Design review of a minibinder against an SMI1/KNR4 family protein

The target was an SMI1/KNR4 family protein from Pseudomonadota.

Target sequence: MNSFDVIPNKRPEQNGGLAADVWPELGEDFVLNQFYRNYSGAEGWLGEGYFAVWTRQEISKFKEPNFLAYPEEYHFFASDGGGTQFGFFVRDGEVLFLSAPDIGGENDIRILGKWPDLLKAIKLGDYI

Starting binder sequence: MYTEKQKAYLAAQQVVEEHNRENPSRNARPAAYMLVRYRLVGDDERAQEARDILIAAGFEDLVEELEAILDA

Co-folded model of the target and the binder:
Amino acid sequence: MNSFDVIPNKRPEQNGGLAADVWPELGEDFVLNQFYRNYSGAEGWLGEGYFAVWTRQEISKFKEPNFLAYPEEYHFFASDGGGTQFGFFVRDGEVLFLSAPDIGGENDIRILGKWPDLLKAIKLGDYI
Amino acid sequence: MYTEKQKAYLAAQQVVEEHNRENPSRNARPAAYMLVRYRLVGDDERAQEARDILIAAGFEDLVEELEAILDA
């Protein structure tokens, strides 16, 4: 059992092994660094919410649109396919996951909590 | 200042938001956003998957509109 078991349709990392962690400054135990060592992405319904976890390439390409309205400390990695994106920021050495509208401002961000809290919010459709 | 890709992305996302407000299909809603994103990153296989979902759901006109924005 691991933190990713409930995530639908995970795609195996086919050319991994040499890829650097996406967020190396957050350490090897950071859940998304662990995810991207094993999977290139994921996509599907997680209960009431759609969870589309972006590939490394998508994260890099989507930064410019996703940061049009949000400060650089917010890091987005996924979408609900309905105008909401999921990300995280670091506060006092702690990673906090969040949701935000694709087009919006810092006041529209909703802090969801730790990784399990993010998954629960998506499962319940309670992240807007 | 927005780049040309950012402008196209924002314009396409506005179309998707309006469409999804009017058409809450569980399978077609995420496919519209994904078509836009995959076109922007140049992932033709994933873009085609999204396109196929939209066409099967009866939204070929939406696909044509989004492609026109993204091709401009």

All structures and outcomes described here were predicted by computation, and none was measured in an experiment.

Round 1 made the binder mutations Arg26→Val and Arg37→Ser, and predicted affinity decreased. Arg26, in a loop, had no stable contact with the target at this stage. Arg37, on the second helix, lay against the target's Trp54 and Phe62 and formed a salt bridge with its Asp102. Arginine suits such a site because its long side chain can cover aromatic rings while its charged tip reaches an acid, and serine can do neither. The variant could not be placed reliably on the target. Losing Arg37 was the likelier cause, although the mutations were not tested separately. The starting design remained the parent sequence.

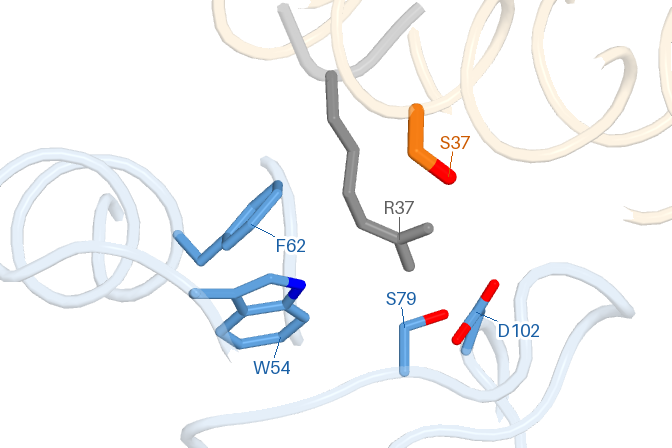
Arg37→Ser beside the target's Trp54, Phe62, Ser79 and Asp102, with the old side chain in gray, the new one in orange and target residues in blue. Dashes in these pictures mark polar contacts in a single prediction; the text goes by what most predictions agree on, which may be fewer bonds.

Round 2 paired Asn20→Gln with Met34→Arg and came out far ahead in the prediction. Position 20, on the first helix, made no lasting contact as either residue. Met34, on the second helix, had made none either, but arginine there formed a salt bridge with the target's Glu43 and a hydrogen bond to its Tyr50, both on strands. The binder also shifted on the target, and its Asn27 gained a hydrogen bond to the target's Trp45. Putting a positive charge within reach of an acid plausibly drove the gain, though the share due to Gln20 was unknown. Both mutations were carried into the new parent sequence.

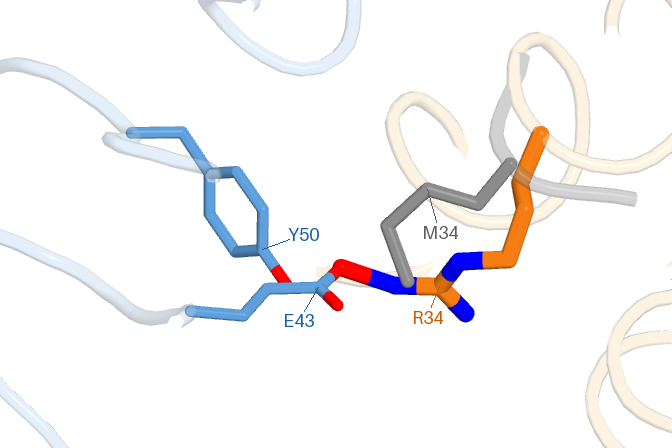
Met34→Arg with the target's Glu43 and Tyr50.

In round 3, Tyr33→His decreased predicted affinity sharply and was dropped. Tyr33, on the second helix, had rested on the target loop formed by Gly81, Gly82 and Gly83. Glycines leave the backbone exposed, offering a surface that a flat ring can cover. The smaller, more polar histidine reached only Gly81 and Gly82. Elsewhere the binder's Pro30 left Gly81 and its Asn27 lost the bond to Trp45, while its Arg37 picked up the target's Phe67. The result suggested that the fit of tyrosine against this loop mattered.

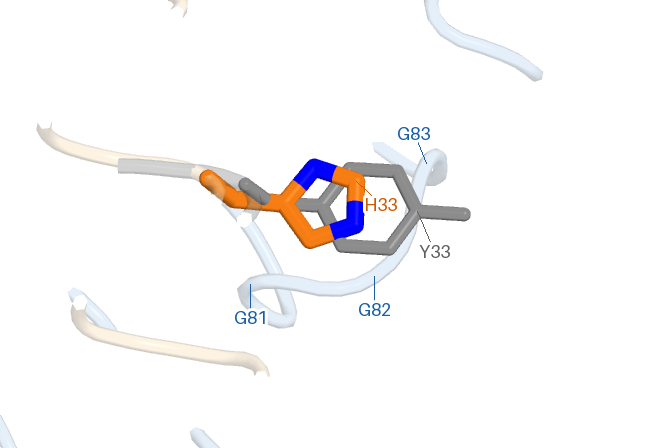
Tyr33→His with the target's Gly81, Gly82 and Gly83.

Round 4 introduced Tyr9→Trp and Leu10→Phe on the first helix, and the variant came out far behind the parent sequence in the prediction. Tyr9 had leaned on the target's Asp102 and Ile103 and hydrogen-bonded to Asp102. Tryptophan still touched both and added the target's Phe67, but the hydrogen bond was gone. Phe10 met Ile103 just as leucine had, and the binder's Tyr33 slipped off Gly83. The extra aromatic bulk may have been a poor exchange for a well-placed hydroxyl, but either mutation could have contributed. Neither was kept.

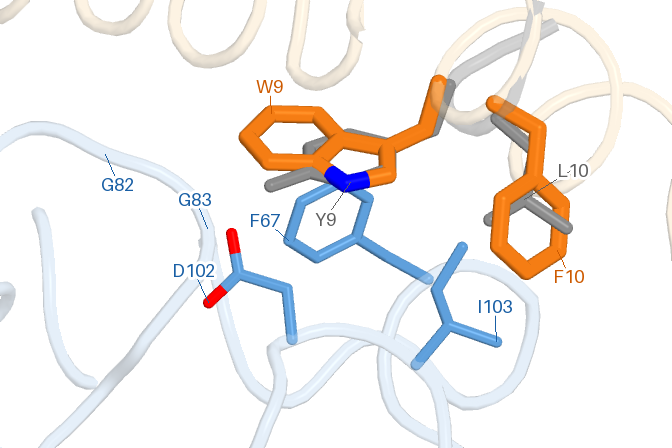
Tyr9→Trp and Leu10→Phe with the target's Phe67, Gly82, Gly83, Asp102 and Ile103.

With Tyr9→Asn and Arg37→Ala in round 5, predicted affinity again fell steeply. No dependable binding arrangement emerged, so the new residues had no contacts to interpret. The pair removed both the hydrogen bond and the salt bridge to the target's Asp102, along with the large side chains that covered its Ile103, Trp54 and Phe62. Together with rounds 1 and 4, this pointed to the surroundings of Asp102 as a likely anchor, without showing which binder residue mattered more. The parent sequence stayed as it was.

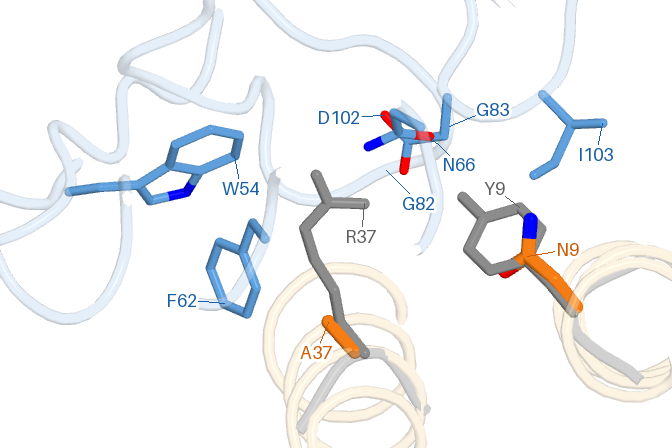
Arg37→Ala and Tyr9→Asn laid onto the parent's pose, with the target's Trp54, Phe62, Asn66, Gly82, Gly83, Asp102 and Ile103.

Round 6 tested Leu10→Arg alone, which came out behind in the prediction and was discarded. Arginine still touched the target's Ile103, but its charge found no partner. The binder's Tyr33 again lost Gly83, and its Arg37 gained Phe67. Since phenylalanine at position 10 had also been part of a losing variant, a compact aliphatic side chain seemed the best match for the hydrophobic Ile103.

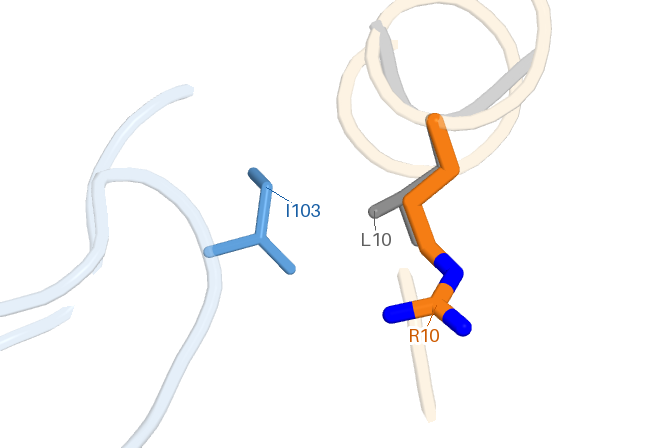
Leu10→Arg with the target's Ile103.

Round 7 combined Arg26→Met with Val41→Tyr, and the predicted decrease in affinity was large. In the parent sequence, Arg26 now lay on the target's Trp45 and hydrogen-bonded to the backbone of its Gly47. Val41, on the second helix, sat against Lys61 and Phe62 on a target helix. The variant had no trustworthy placement. Methionine cannot donate arginine's side-chain hydrogen bond, and tyrosine may have been too large for the space that valine filled, but these possibilities could not be separated. Both mutations were set aside.

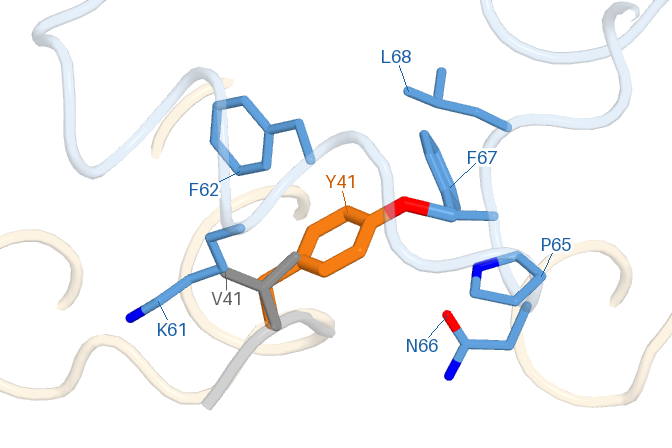
Val41→Tyr with the target's Lys61, Phe62, Pro65, Asn66, Phe67 and Leu68.

Arg29→Glu, in round 8, left predicted affinity essentially unchanged and was not adopted. This position on the second helix only grazed the target's Gly81 with either residue, which probably explains why reversing the charge was tolerated. More instructively, the binder's Arg26 lost its hold on Trp45 and Gly47, and its Asn27 lost the bond to Trp45, at no evident net cost. Those loop contacts therefore looked dispensable, which made Val41→Tyr the stronger suspect in round 7.

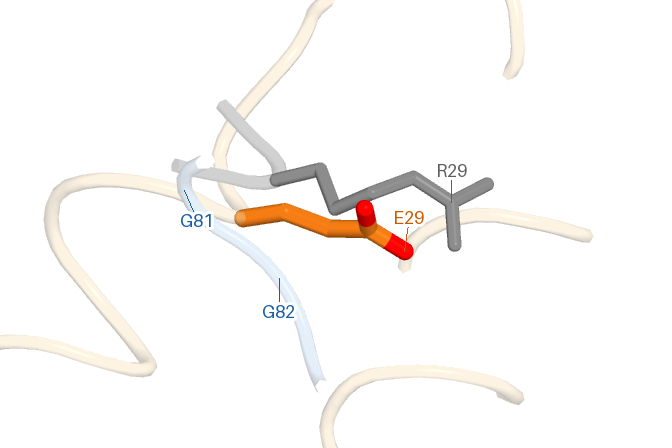
Arg29→Glu with the target's Gly81 and Gly82.

Round 9 brought in Pro30→Tyr and Arg34→Lys, and predicted affinity decreased. Pro30, on the second helix, had nestled against the target's Tyr50 and Gly81, whereas tyrosine lay on its Glu43 and Ala52. Lys34 made neither the salt bridge to Glu43 nor the hydrogen bond to Tyr50, and only brushed the target's Glu58. The binder moved, bringing its Arg29 onto Gly81, its Tyr33 onto Ser79 and its Arg37 into a hydrogen bond with the backbone of Phe62, while Arg26 and Asn27 lost their contacts. Lysine may have lacked the reach and hydrogen-bonding geometry of arginine, or the new tyrosine may have kept it from Glu43. The parent sequence was retained.

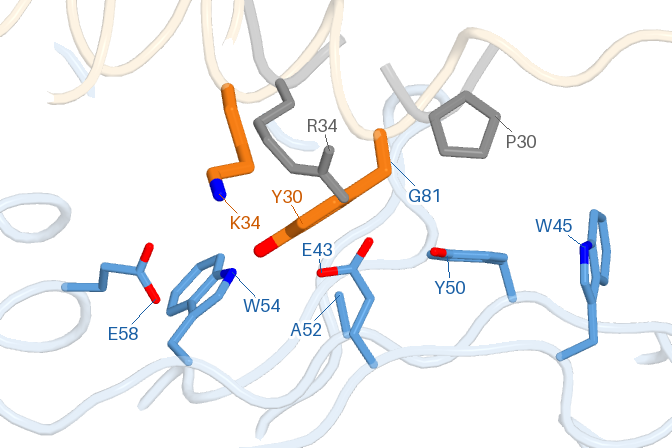
Pro30→Tyr and Arg34→Lys with the target's Glu43, Trp45, Tyr50, Ala52, Trp54, Glu58 and Gly81.

The mutations of round 10, Tyr33→Asn and Tyr38→Asn, put the variant far behind in the prediction and were not kept. Asn33 touched only Gly81 of the target's glycine loop. Tyr38, also on the second helix, had covered the target's Glu58 and Phe62 and hydrogen-bonded to Glu58, but asparagine retained only the contact with Phe62. The binder's Arg34 gained a salt bridge with Glu58 while coming close to the like charge of the target's Arg11, and the Arg26 and Asn27 contacts disappeared. Short amides apparently could not replace the rings, though position 33 alone might have accounted for the loss.

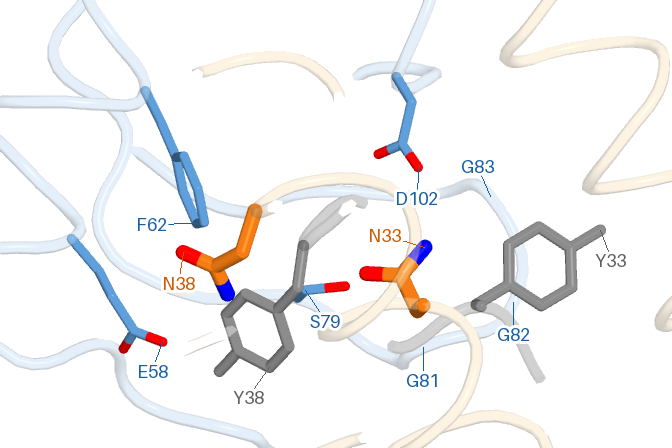
Tyr33→Asn and Tyr38→Asn with the target's Glu58, Phe62, Ser79, Gly81, Gly82, Gly83 and Asp102.

Round 11 tried Gln6→Arg with Val41→Glu, and predicted affinity dropped heavily. Gln6, on the first helix, had rested against the target's Ile103, and Val41 against its Lys61 and Phe62. Glutamate might have been expected to pair with Lys61, but the prediction did not settle on a credible complex. Both mutations placed a charge where a neutral side chain had met hydrophobic surface. As in round 7, replacing Val41 accompanied a large loss, but a second mutation again clouded the cause. The variant was discarded.

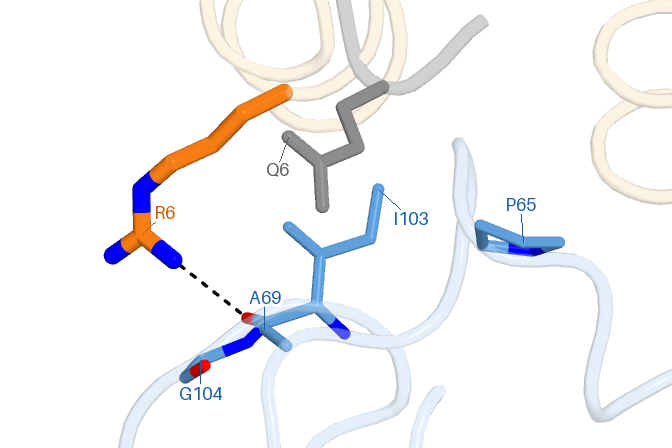
Gln6→Arg with the target's Pro65, Ala69, Ile103 and Gly104.

In round 12, Tyr2→Arg together with Tyr33→His came out far behind the parent sequence in the prediction. Tyr2, in the binder's N-terminal loop, had touched the target's Ile103, and arginine kept no regular contact. His33 once more covered Gly81 and Gly82 without reaching Gly83. The binder's Arg34 gained a salt bridge with Glu58, while Arg26 and Asn27 let go of the target. Because Tyr33→His had produced a large loss by itself, this round said little about position 2. Neither mutation went forward.

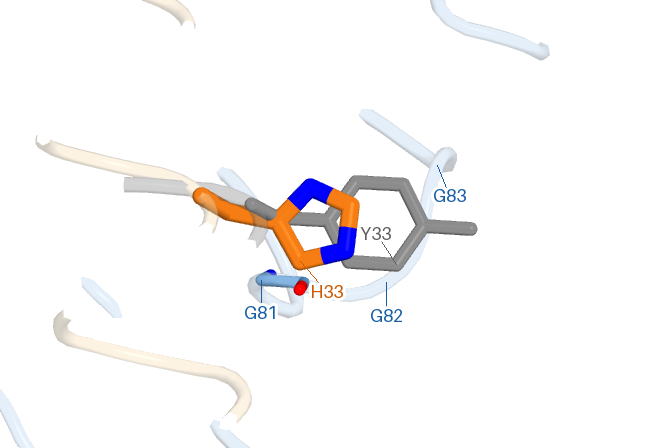
Tyr33→His with the target's Gly81, Gly82 and Gly83.

Round 13 made the single mutation Phe59→Arg, and predicted affinity increased. Position 59, on the fourth helix, had no sustained contact with the target before or after, and the only interface change was the loss of the hydrogen bond from the binder's Asn27 to Trp45. The contacts did not explain the gain. An effect on the binder's own fold or overall charge was possible but untested. Arg59 became part of the parent sequence.

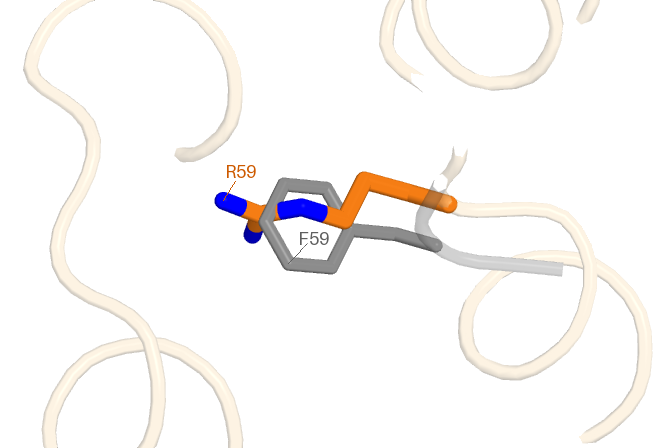
Phe59→Arg, with no target residue close enough to be drawn.

Round 14 placed Val36→Ile and Leu40→Ile on the second helix and came out ahead in the prediction. Position 36 did not engage the target with either residue, and Ile40 lay against the target's Phe67 as leucine had. With no new partner at either position, the reason was unclear. Isoleucine may have fitted the Phe67 ring more closely or improved packing within the binder. Both mutations joined the parent sequence, and neither could be credited alone.

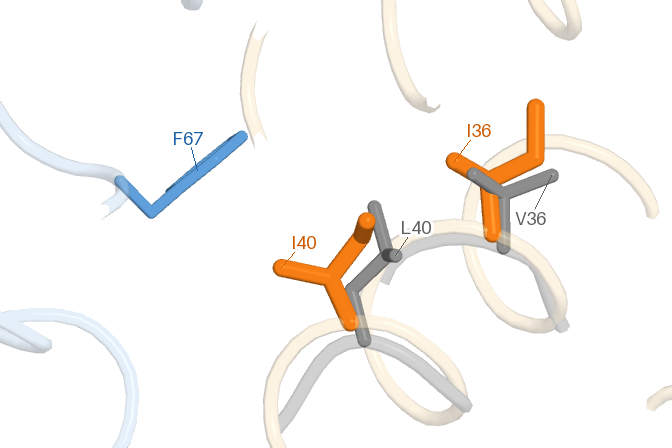
Leu40→Ile and Val36→Ile with the target's Phe67.

Tyr33→Trp, in round 15, caused a large decrease in predicted affinity and was rejected. In the current parent, Tyr33 lay on the target's Gly81 and Gly82, so its earlier contact with Gly83 was evidently not essential. Tryptophan kept Gly81, left Gly82 and reached the target's Trp54, Phe62 and Ser79, with a hydrogen bond to Ser79. Meanwhile the binder's Thr3 lost its packing and backbone hydrogen bond with the target's Asn66, and its Gln6 came away from Phe67. The larger ring may have gained its local contacts by unseating the binder's N-terminal end. With smaller and larger replacements both faring badly, the position appeared to favor tyrosine's particular size and shape.

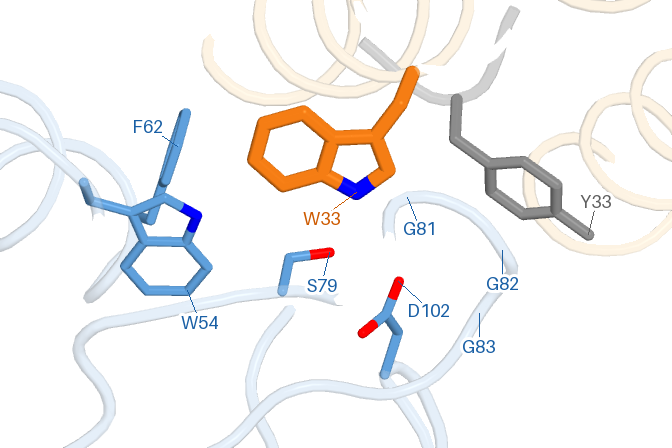
Tyr33→Trp with the target's Trp54, Phe62, Ser79, Gly81, Gly82, Gly83 and Asp102.

Round 16 changed Asp71→Asn and came out about level in the prediction. This residue, on the fourth helix near the C-terminus, had no persistent contact with the target in either form. Removing a negative charge there made no clear difference, and the parent sequence kept its aspartate.

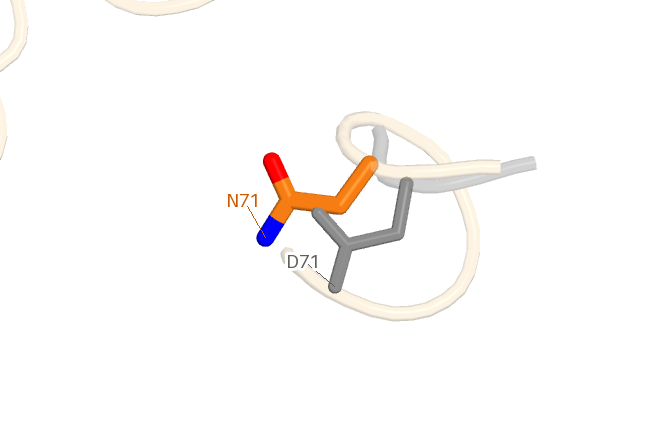
Asp71→Asn, with no target residue near enough to be drawn.

In round 17, Ile40→Trp decreased predicted affinity and was not retained. Tryptophan kept the contact with the target's Phe67 and extended to its Ile103. However, the binder's Thr3 lost its packing and hydrogen bond with Asn66, and its Lys5 lost a salt bridge with the target's Glu64. As in round 15, a bulky ring on the second helix seemed to loosen the N-terminal end's grip on this target loop. Leucine and isoleucine had both been accommodated, suggesting room for a medium-sized side chain.

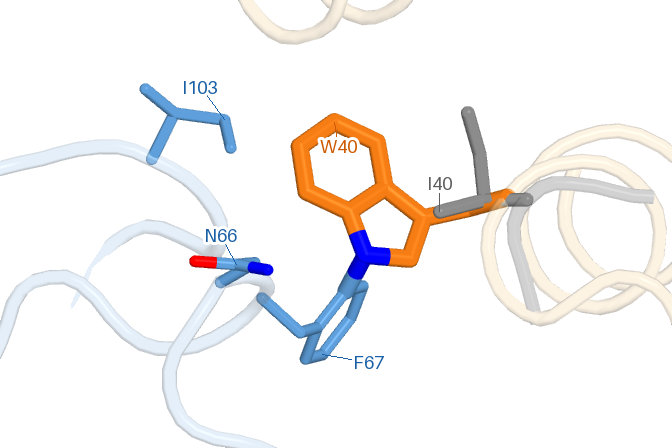
Ile40→Trp with the target's Asn66, Phe67 and Ile103.

The best design overall was the parent sequence from round 14, carrying Asn20→Gln, Met34→Arg, Val36→Ile, Leu40→Ile and Phe59→Arg. It came out far ahead of the starting design in the prediction, and its interface was modelled with confidence.

Final binder sequence: MYTEKQKAYLAAQQVVEEHQRENPSRNARPAAYRLIRYRIVGDDERAQEARDILIAAGREDLVEELEAILDA

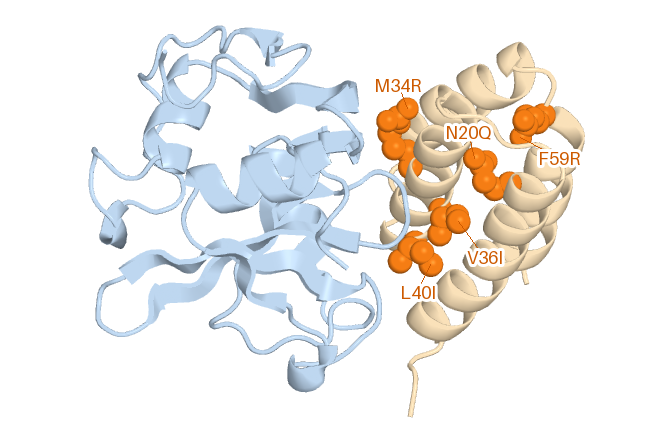
The whole final complex, with the target in pale blue, the binder in pale orange and the side chains that differ from the start as orange spheres.

Against this target, the predictions favored a binder that combined hydrophobic packing with polar groups directed at the target's acids. On the second helix, that meant arginine at 34 for Glu43, and arginine at 37 to cover Trp54 and Phe62, pair with Asp102 and hydrogen-bond to Gln85. It also meant tyrosine at 33 over Gly81 and Gly82, and tyrosine at 38 against Glu58 and Phe62. Compact side chains completed that face, with Pro30 on the target's Tyr50 and Gly81, Ile40 on its Phe67 and Val41 on its Lys61 and Phe62. On the first helix, the predictions favored Tyr9 bonded to Asp102, and neutral Gln6 and Leu10 against Ile103. Around these, the binder's Tyr2 touched Ile103, its Thr3 and Lys5 held the target loop from Glu64 to Phe67, and its Asp43 paired with the target's Lys61.

The evidence from single mutations was clearest against histidine or tryptophan at 33, arginine at 10 and tryptophan at 40. Paired mutations also argued, less directly, against shortening Arg37, Tyr9 or Tyr38, swapping Arg34 for lysine, or putting bulk or charge at 41. Positions 29 and 71 tolerated the changes tried, and the contacts with the target's Trp45 and Gly47 appeared optional. The predictions favored preserving the fit of both helices together over enlarging a side chain to reach more of the target.